Substitutions in an antibody Fv modeled against an RnfH family protein

The target is an RnfH family protein from Gammaproteobacteria, or possibly one domain of it. Its site combines helical residues with neighboring loops and offers acidic, polar and aliphatic side chains. All structures and binding outcomes here are computed, not measured.

Target sequence: MERTQQVWVAFAVPEQQFLISVPFEEGMTAAQAVQASGLSNQVDLPEPLQLGIFGVKVETDAVVHAGDRVEVFT

Starting Fv: VH: EVKLVESGGGLVQPGGSLTLSCATSGFTFSVYDMYWVRQTPEKRLEWVAYITPYKGRTYYSDAVKGRFTISRDNAKNTLFLQMSRLKSEDTAVYYCARMTLGALAYWGQGTSVTVSS VL: DVVMTQTPLSLPVSLGDQASISCRSSQSVVDSNGNTLLHWYLQKPGQSPKLLIYKVSNRASGVPDRFSGSGSGTDFTLKISRVEAEDLGVYFCSQTASPFQVTFGGGTKLEIK

Structure prediction before any mutation:
């Protein structure tokens, strides 16, 4: 029984909301969480890519921590 | 505007080596799976290799395994294909492509590689 | 490997005709999330392939509504309701459902008879 630490990736468009968990790894960045979620395979991501953690804007290379929610802003 | 521009193609002898580059702009390169796909003189499309942005995992078609190396430089928004021990059957136009929406949605113009004696 | 078989290999048409192109996969192209990852491309002369339809029936941005995709199981169809001169070229179906591989059909050339 292993509790895997997680990071969440969130994105909303008018037609659909996404909330995807990914396994946390030490040193993971916000952009890496987005990639690990596979979100780009389900939607066409906004450009420029603007990310937040718990609603606060961050750079794409910002380091995340276990339990963080990375948001892709529209 | 999403742009993918391949370069580095040319004429090379069998057994030779060549490195292709794909310069990208207009999108956040570091979050996308990237592919090399080739089109043979018979116009058949074949995937060659792809690389994930996270941890740089690489995957190759059986036709090129052990001979080609895909790599990326996320800081420079550039994808590479190092080709070695080239054979005549590697003759093709080589495209880089971005995976989006579960499909190869964006393609460059291609760079031509001819392997001939 | 997933083999994609297209028919016909060549499709001569008059402008304004309806055109229909078939693609059959050798196995299921449904991914673990339930998506059917079957796509259509057009390659015009001298150009690279361009995505027309993704996931069976979704038109890519800028693709006219005269293009439609349908199908289920292993059998898929691309239809063009009224062929225009800009539609001429080679059409490819493709699947991305199998991990670590993408495969393409052999192509269907749409040409003026």
């Amino acid at each position: 029984m292993e509790r895997t630490q997680q990071v969440w990736v969130a994105f909303a468009v008018p037609e659909q909301q996404f909330l995807i968990s990914v396994p946390f790894e030490e040193g993971m960045t916000a952009a890496q969480a987005v990639q690990a979620s596979g979100l780009s395979n389900q939607v066409d991501l906004p450009e420029p890519l603007q990310l937040g953690i718990f609603g606060v804007k961050v750079e794409t290379d910002a380091v995340v921590h276990a339990g963080d929610r990375v948001e892709v802003f529209t | 505007e999403v742009k993918l521009v391949e370069s580095g193609g040319g004429l090379v002898q069998p057994g030779g080596s060549l490195t292709l580059s794909c310069a990208t702009s207009g999108f956040t390169f570091s979050v996308y799976d990237m592919y090399w796909v080739r089109q043979t003189p018979e116009k058949r499309l074949e995937w060659v290799a792809y690389i994930t942005p996270y941890k740089g995992r690489t995957y190759y078609s059986d036709a090129v395994k052990g001979r080609f190396t895909i790599s990326r430089d996320n800081a420079k928004n550039t994808l590479f294909l190092q080709m070695s021990r080239l054979k005549s059957e590697d003759t093709a136009v080589y495209y880089c492509a971005r995976m989006t929406l579960g499909a190869l949605a964006y393609w460059g113009q291609g760079t031509s590689v001819t392997v001939s004696s | 490997d997933v083999v994609m078989t297209q028919t016909p290999l060549s499709l001569p048409v008059s402008l304004g005709d309806q055109a229909s192109i078939s693609c059959r996969s050798s196995q299921s192209v449904v991914d673990s999330n339930g998506n059917t990852l079957l796509h259509w491309y057009l390659q015009k002369p001298g150009q690279s392939p361009k995505l027309l339809i993704y996931k069976v029936s979704n038109r890519a941005s800028g693709v006219p509504d005269r293009f439609s995709g349908s199908g289920s199981g292993t059998d898929f169809t691309l239809k063009i309701s009224r062929v225009e001169a800009e539609d001429l070229g080679v059409y490819f179906c493709s699947q991305t459902a199998s991990p670590f591989q993408v495969t393409f059909g052999g192509g269907t050339k749409l040409e003026i008879k």

Binder residues carry H: (heavy chain) or L: (light chain), while target residues have no prefix. Numbering is sequential along each chain. Initially, CDR-H1 meets Ala31, Ser40, Glu47 and Leu49, CDR-H2 lies against the stretch from Glu25 to Ala36, and CDR-H3 against Ser40 to Asp44. Each design is made from, and compared with, the best so far, called the parent.

1. In the H:p.Gly102Thr design, the predicted hold on the target is weaker. The backbone of H:Gly102 hydrogen-bonds to that of Asn41, whereas the threonine design yields no reliable pose. A β-branched side chain may fit poorly where the main chains approach so closely.

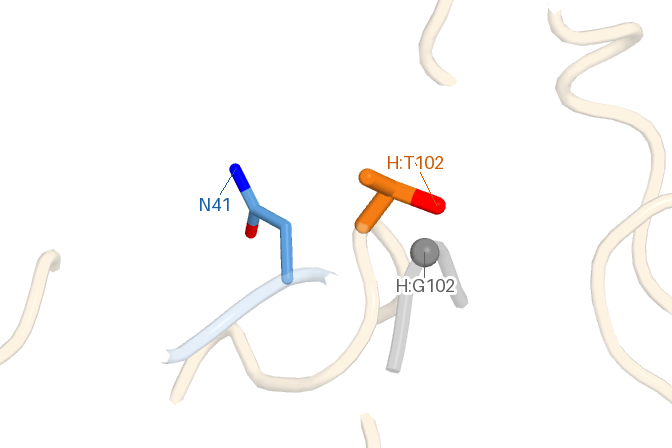
H:p.Gly102Thr beside Asn41, with the old side chain gray, the new one orange and target residues blue. The close-ups each come from a single predicted structure, whose polar contacts are dashed; the description keeps to bonds found in a majority of the models.

2. The model suggests that H:p.Phe27Leu with H:p.Val31Pro loosens binding. In the parent, H:Phe27 rests on Glu47 and H:Val31 on Ala31 and Leu49. Leucine removes an aromatic ring and proline constrains the backbone, but without a dependable pose neither can be singled out.

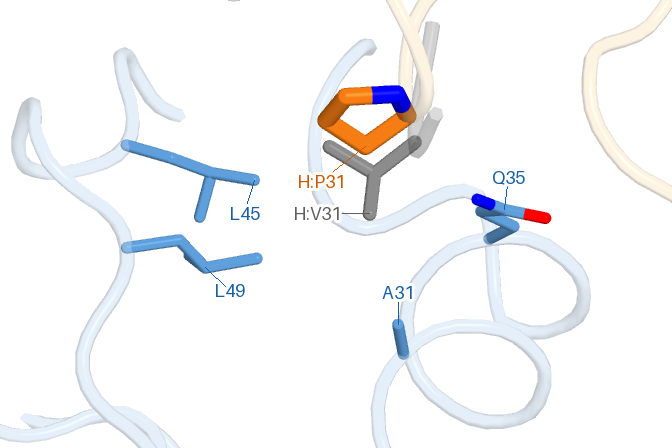
H:p.Val31Pro with Ala31, Gln35, Leu45 and Leu49.

3. H:p.Phe27Tyr with H:p.Tyr54Glu gives a worse predicted binder. H:Tyr54 hydrogen-bonds to Glu25 and Gln35 and lies across Met28, Gln32, Gln35 and Ala36. Glutamate would trade that ring for a negative charge near Glu25, although the hydroxyl added at H:27, by Glu47, may also matter. The new pose is uncertain.

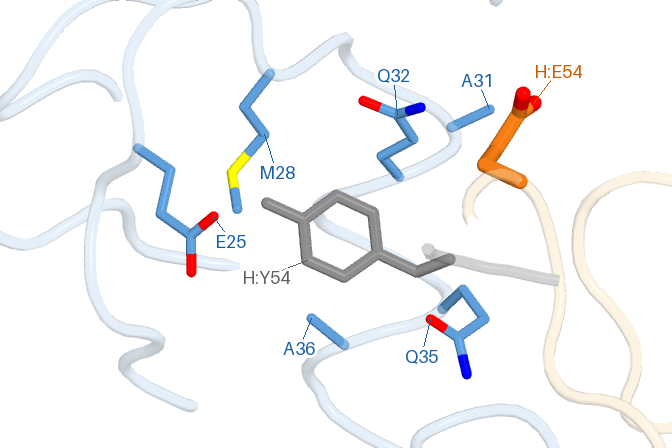
H:p.Tyr54Glu, overlaid on the parent's pose, with Glu25, Met28, Gln32, Gln35 and Ala36.

4. With H:p.Leu101Lys, the modeled hold is stronger. Leucine touches Val43 and makes a backbone hydrogen bond with Ser40. Lysine keeps the Val43 contact, shifts the backbone bond to Asn41 and forms a salt bridge with Asp44, while H:Val31 gains contact with Leu45. A long cationic side chain appears to suit this acidic loop. This design becomes the parent.

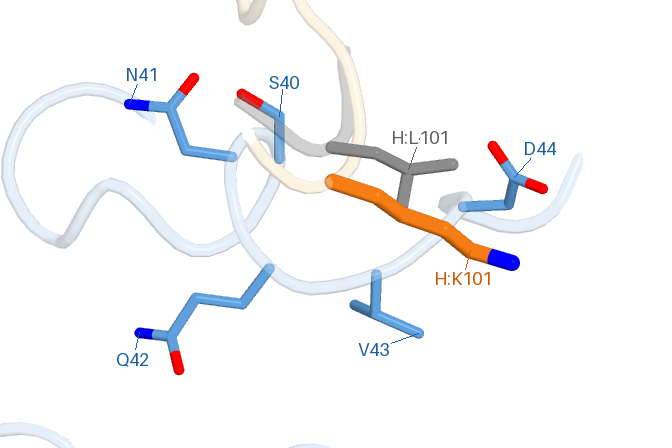
H:p.Leu101Lys with Ser40, Asn41, Val43 and Asp44.

5. The model indicates that H:p.Thr28Ile with H:p.Thr100Arg greatly loosens binding. H:Thr28 hydrogen-bonds to Glu47 through both side chain and backbone and touches Leu49, while H:Thr100 sits against Asp44. Isoleucine lacks the hydroxyl and arginine needs much more room, either of which could explain why no convincing pose emerges.

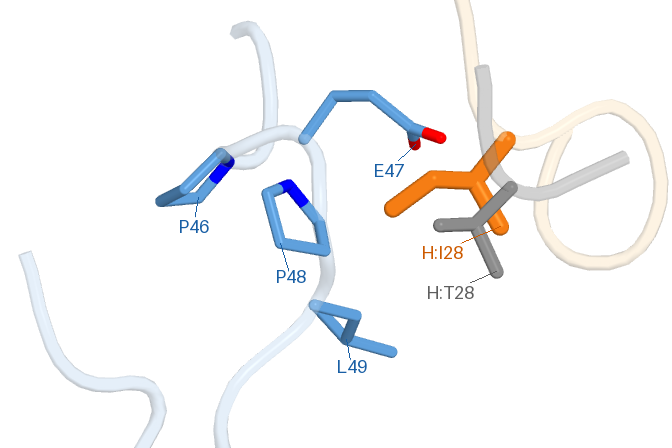
H:p.Thr28Ile with Pro46, Glu47, Pro48 and Leu49.

6. H:p.Gly26Ala with H:p.Tyr32Phe makes a far worse predicted binder, with no settled pose. H:Gly26 only grazes Glu47, and H:Tyr32 leans on Ser40. These contacts do not explain so large a cost for adding a methyl group and removing a hydroxyl.

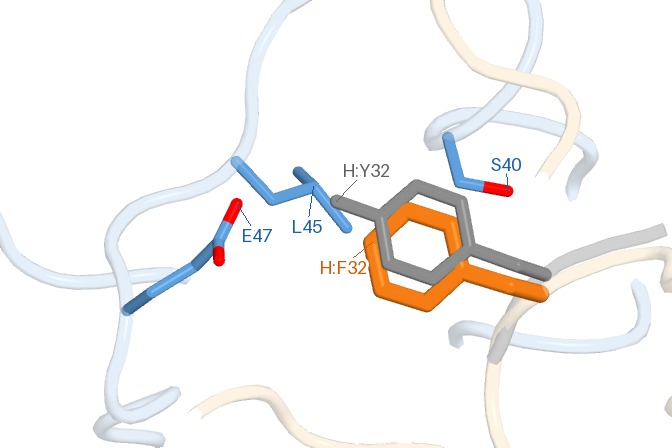
H:p.Tyr32Phe with Ser40, Leu45 and Glu47.

7. In the design carrying H:p.Thr28Arg and H:p.Val31Asn, the computed hold is much weaker. H:Val31 now nestles against Val34, Gln35 and Leu45, with its backbone bonded to Ser40. Polar asparagine may suit this largely aliphatic patch poorly, and arginine gives up the threonine hydroxyl that bonds to Glu47. The model cannot place this design confidently.

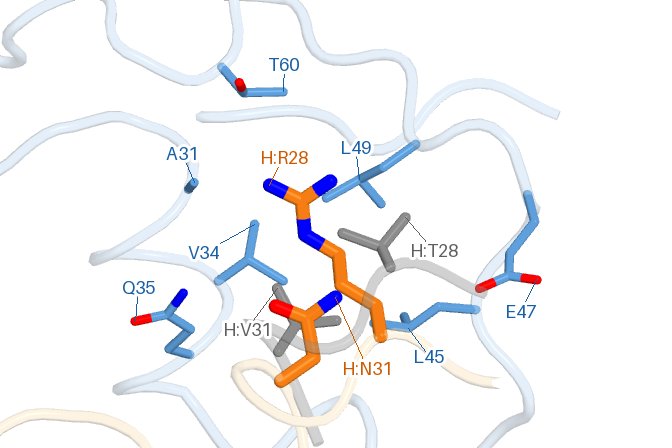
H:p.Val31Asn and H:p.Thr28Arg with Val34, Gln35, Leu45, Glu47 and Leu49.

8. The modeled complex suggests that H:p.Asp33Trp with H:p.Gly102Ala tightens binding. Tryptophan packs against Asn41 where aspartate makes a hydrogen bond, and alanine preserves the backbone bond to Asn41. H:Thr100 gains hydrogen bonds to the main chain of Ser40, Val43 and Asp44, while H:Phe27, H:Val31 and H:Lys101 lose packing on Glu47, Val34 and Val43, respectively. The pair may seat CDR-H3 better, and both substitutions are carried forward.

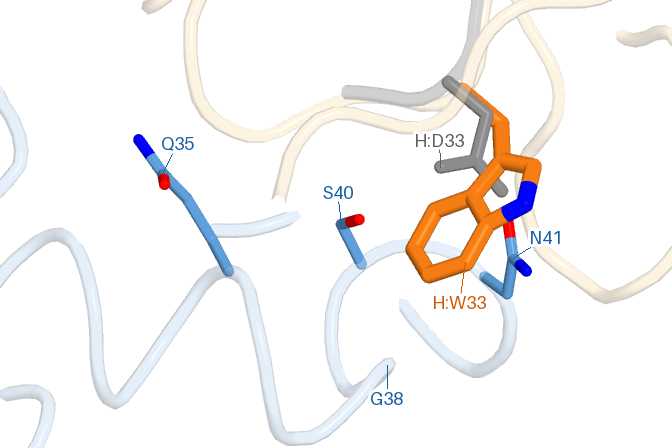
H:p.Asp33Trp with Gln35, Gly38, Ser40 and Asn41.

9. H:p.Gly56Asn with H:p.Ala102Gly gives a better predicted binder. Neither residue at H:56 contacts the target consistently, and the restored glycine keeps the backbone bond to Asn41, so the contacts leave the gain unexplained. Both changes pass into the new parent.

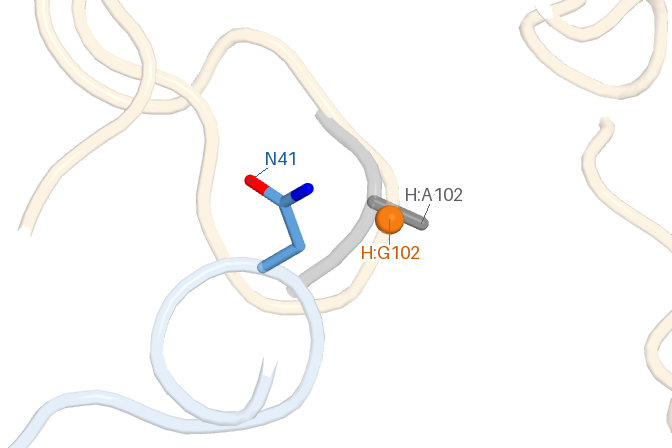
H:p.Ala102Gly beside Asn41.

10. With H:p.Val31Ile, the expected hold is weaker. Isoleucine retains valine's contacts with Gln35, Leu45 and Leu49 and its backbone bond to Ser40, but neighboring H:Tyr32 no longer packs against Leu45. The extra carbon may crowd a space that valine already fills.

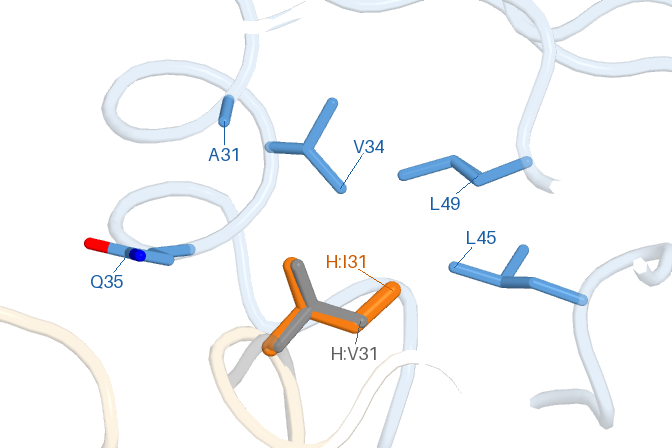
H:p.Val31Ile with Ala31, Val34, Gln35, Leu45 and Leu49.

11. According to the model, H:p.Phe27Tyr with H:p.Tyr32Phe loosens binding sharply, leaving no trustworthy pose. H:Phe27 scarcely reaches Glu47, whereas H:Tyr32 lies on Ser40 and Leu45 and hydrogen-bonds to the Leu45 backbone. Phenylalanine cannot make that bond, a plausible cause, though this substitution is never tested alone.

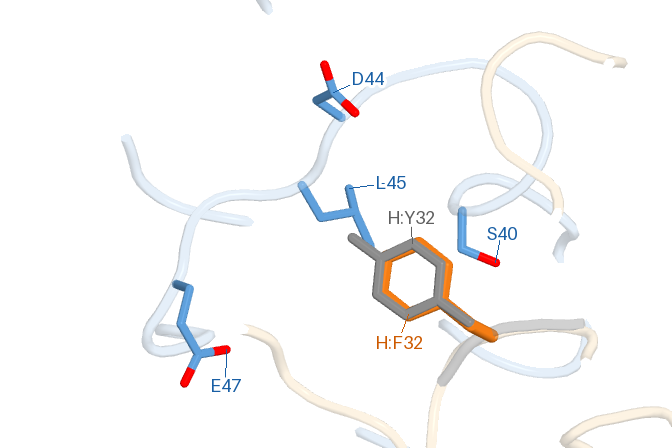
H:p.Tyr32Phe with Ser40, Asp44, Leu45 and Glu47.

12. L:p.Asn35Asp yields a far worse predicted binder. Neither residue at this CDR-L1 position makes a lasting target contact, so direct interactions offer no explanation. Added negative charge may be unfavorable toward an acidic site, or may disturb the binder's own loops.

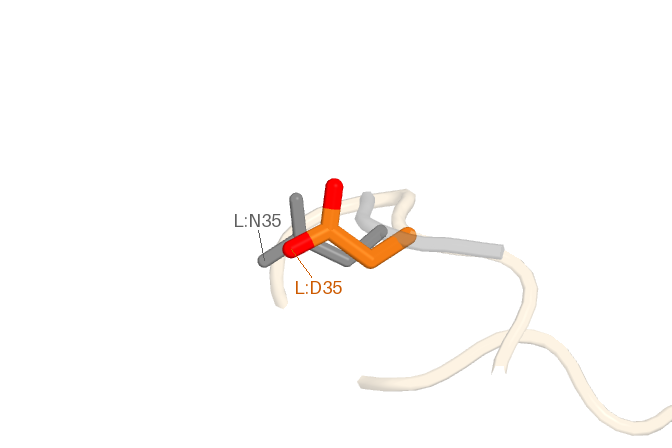
L:p.Asn35Asp, with no target residue near enough to draw.

13. In the design combining H:p.Arg98Lys and H:p.Thr100Lys, the modeled hold is much weaker. The salt bridge to Asp44 moves from H:98 to H:100, and threonine's bonds to the target backbone disappear. H:Thr28 loses its backbone bond to Glu47 and its Leu49 contact, and H:Ser30 its bond to Gln35. New contacts, including H:Arg57 with Glu25 and H:Trp33 with Gln35, do not compensate. Charge pairing alone seems insufficient here.

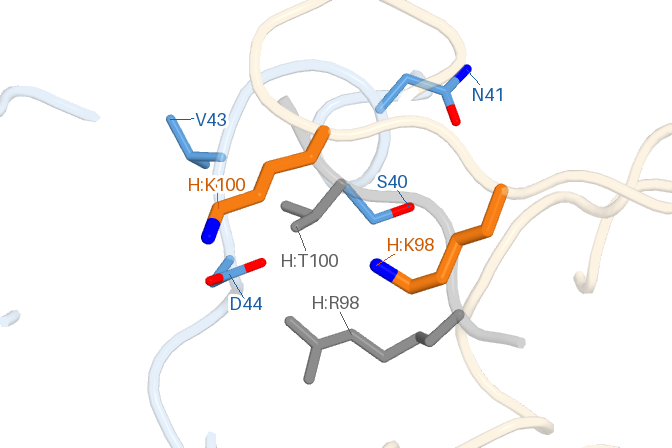
H:p.Thr100Lys and H:p.Arg98Lys with Ser40, Asn41, Val43 and Asp44.

14. The model suggests that H:p.Val31Ile with L:p.Asn35Asp greatly loosens binding. Both H:31 and H:Tyr32 lose their packing on Leu45, and H:Thr100 loses its bonds to Val43 and Asp44. L:Asp35 again stays clear of the target, yet it probably contributes more, since alone it incurs the larger predicted loss.

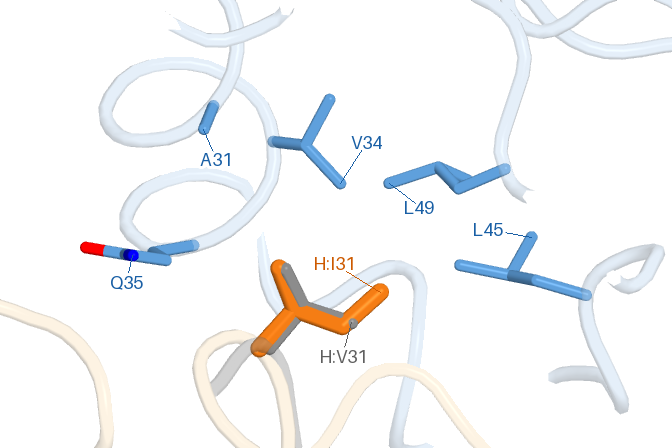
H:p.Val31Ile with Ala31, Val34, Gln35, Leu45 and Leu49.

15. H:p.Tyr106Asp gives a worse predicted binder. Tyrosine just brushes Asp44, and aspartate has no persistent target contact. Repulsion from Asp44, or loss of the ring's support for CDR-H3, could be responsible.

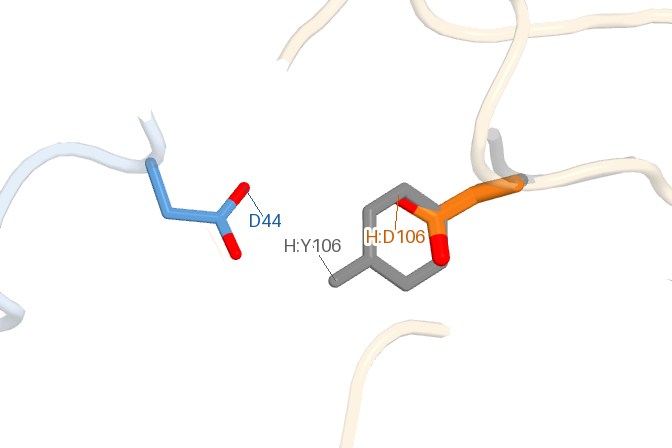
H:p.Tyr106Asp near Asp44.

16. With H:p.Tyr54Ile and H:p.Met99Ile, the computed hold is much weaker and the pose unresolved. Isoleucine at H:54 can neither bond to Glu25 nor offer a flat ring to the helix around Gln35. At H:99 it replaces a flexible methionine lying against Asn41 with a branched side chain. Either change may be at fault.

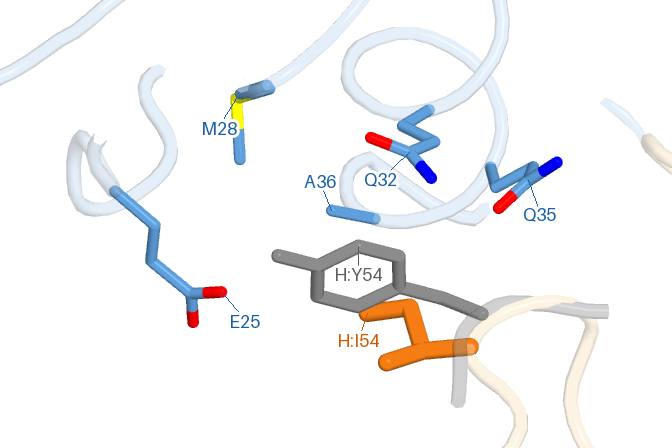
H:p.Tyr54Ile with Glu25, Met28, Gln32, Gln35 and Ala36.

17. The model indicates that H:p.Tyr32Arg with H:p.Trp33Lys loosens binding severely, and it finds no credible pose. The parent's rings cover Ser40, Leu45 and Asn41, with H:Tyr32 also bonded to the Leu45 backbone. Flexible cations presumably replace this packing poorly, despite the acidic residues nearby.

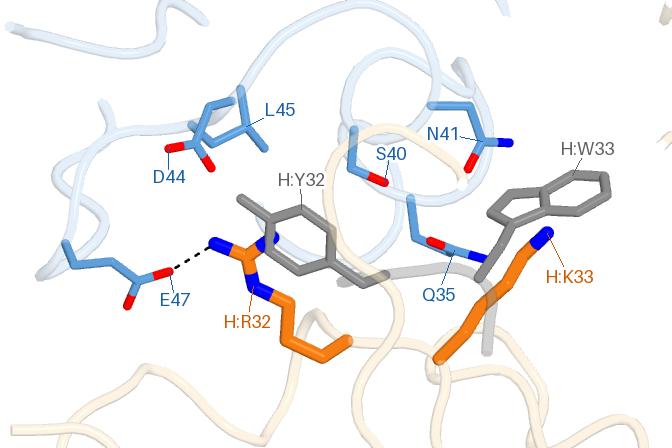
H:p.Tyr32Arg and H:p.Trp33Lys with Ser40, Asn41, Asp44, Leu45 and Glu47.

The best overall is design 9, which differs from the start by H:p.Asp33Trp, H:p.Gly56Asn and H:p.Leu101Lys. Its predicted binding is far better than that of the starting Fv, although confidence in the interface is moderate.

Final Fv: VH: EVKLVESGGGLVQPGGSLTLSCATSGFTFSVYWMYWVRQTPEKRLEWVAYITPYKNRTYYSDAVKGRFTISRDNAKNTLFLQMSRLKSEDTAVYYCARMTKGALAYWGQGTSVTVSS VL: DVVMTQTPLSLPVSLGDQASISCRSSQSVVDSNGNTLLHWYLQKPGQSPKLLIYKVSNRASGVPDRFSGSGSGTDFTLKISRVEAEDLGVYFCSQTASPFQVTFGGGTKLEIK

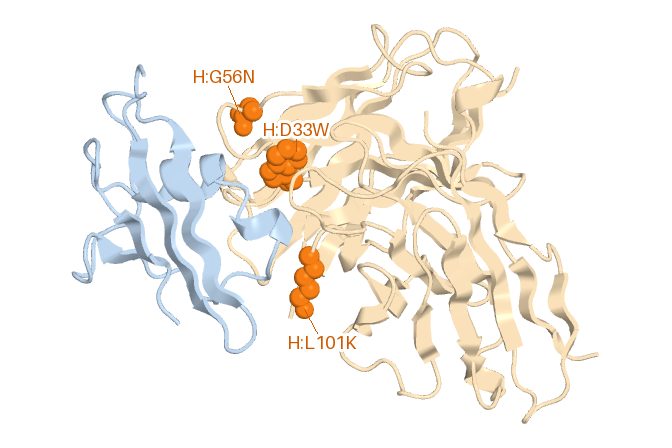
The final complex, with the target pale blue, the binder pale orange and side chains that differ from the start as orange spheres.

The predictions favor an interface carried by the heavy chain. Around Ser40 to Asp44, they favor cations at H:98 and H:101 for Asp44, a small hydroxyl residue at H:100 for the target backbone, and glycine at H:102, where alanine appears tolerable. H:Met99 and H:Trp33 pack against Asn41. Toward Leu45, Glu47 and Leu49, they favor hydrogen-bonding H:Thr28, compact and nonpolar H:Val31, and H:Tyr32 with its hydroxyl. On the other side, H:Tyr54 covers the helix and joins H:Lys55 in engaging Glu25. Many of these preferences rest on paired substitutions and remain tentative.

The predictions disfavor acidic residues at L:35 and H:106, β-branching at H:102 and extra bulk at H:31. Positive charge is favored selectively: it helps at H:101, but every design that places it at H:28, H:32, H:33 or H:100 is predicted to bind far worse.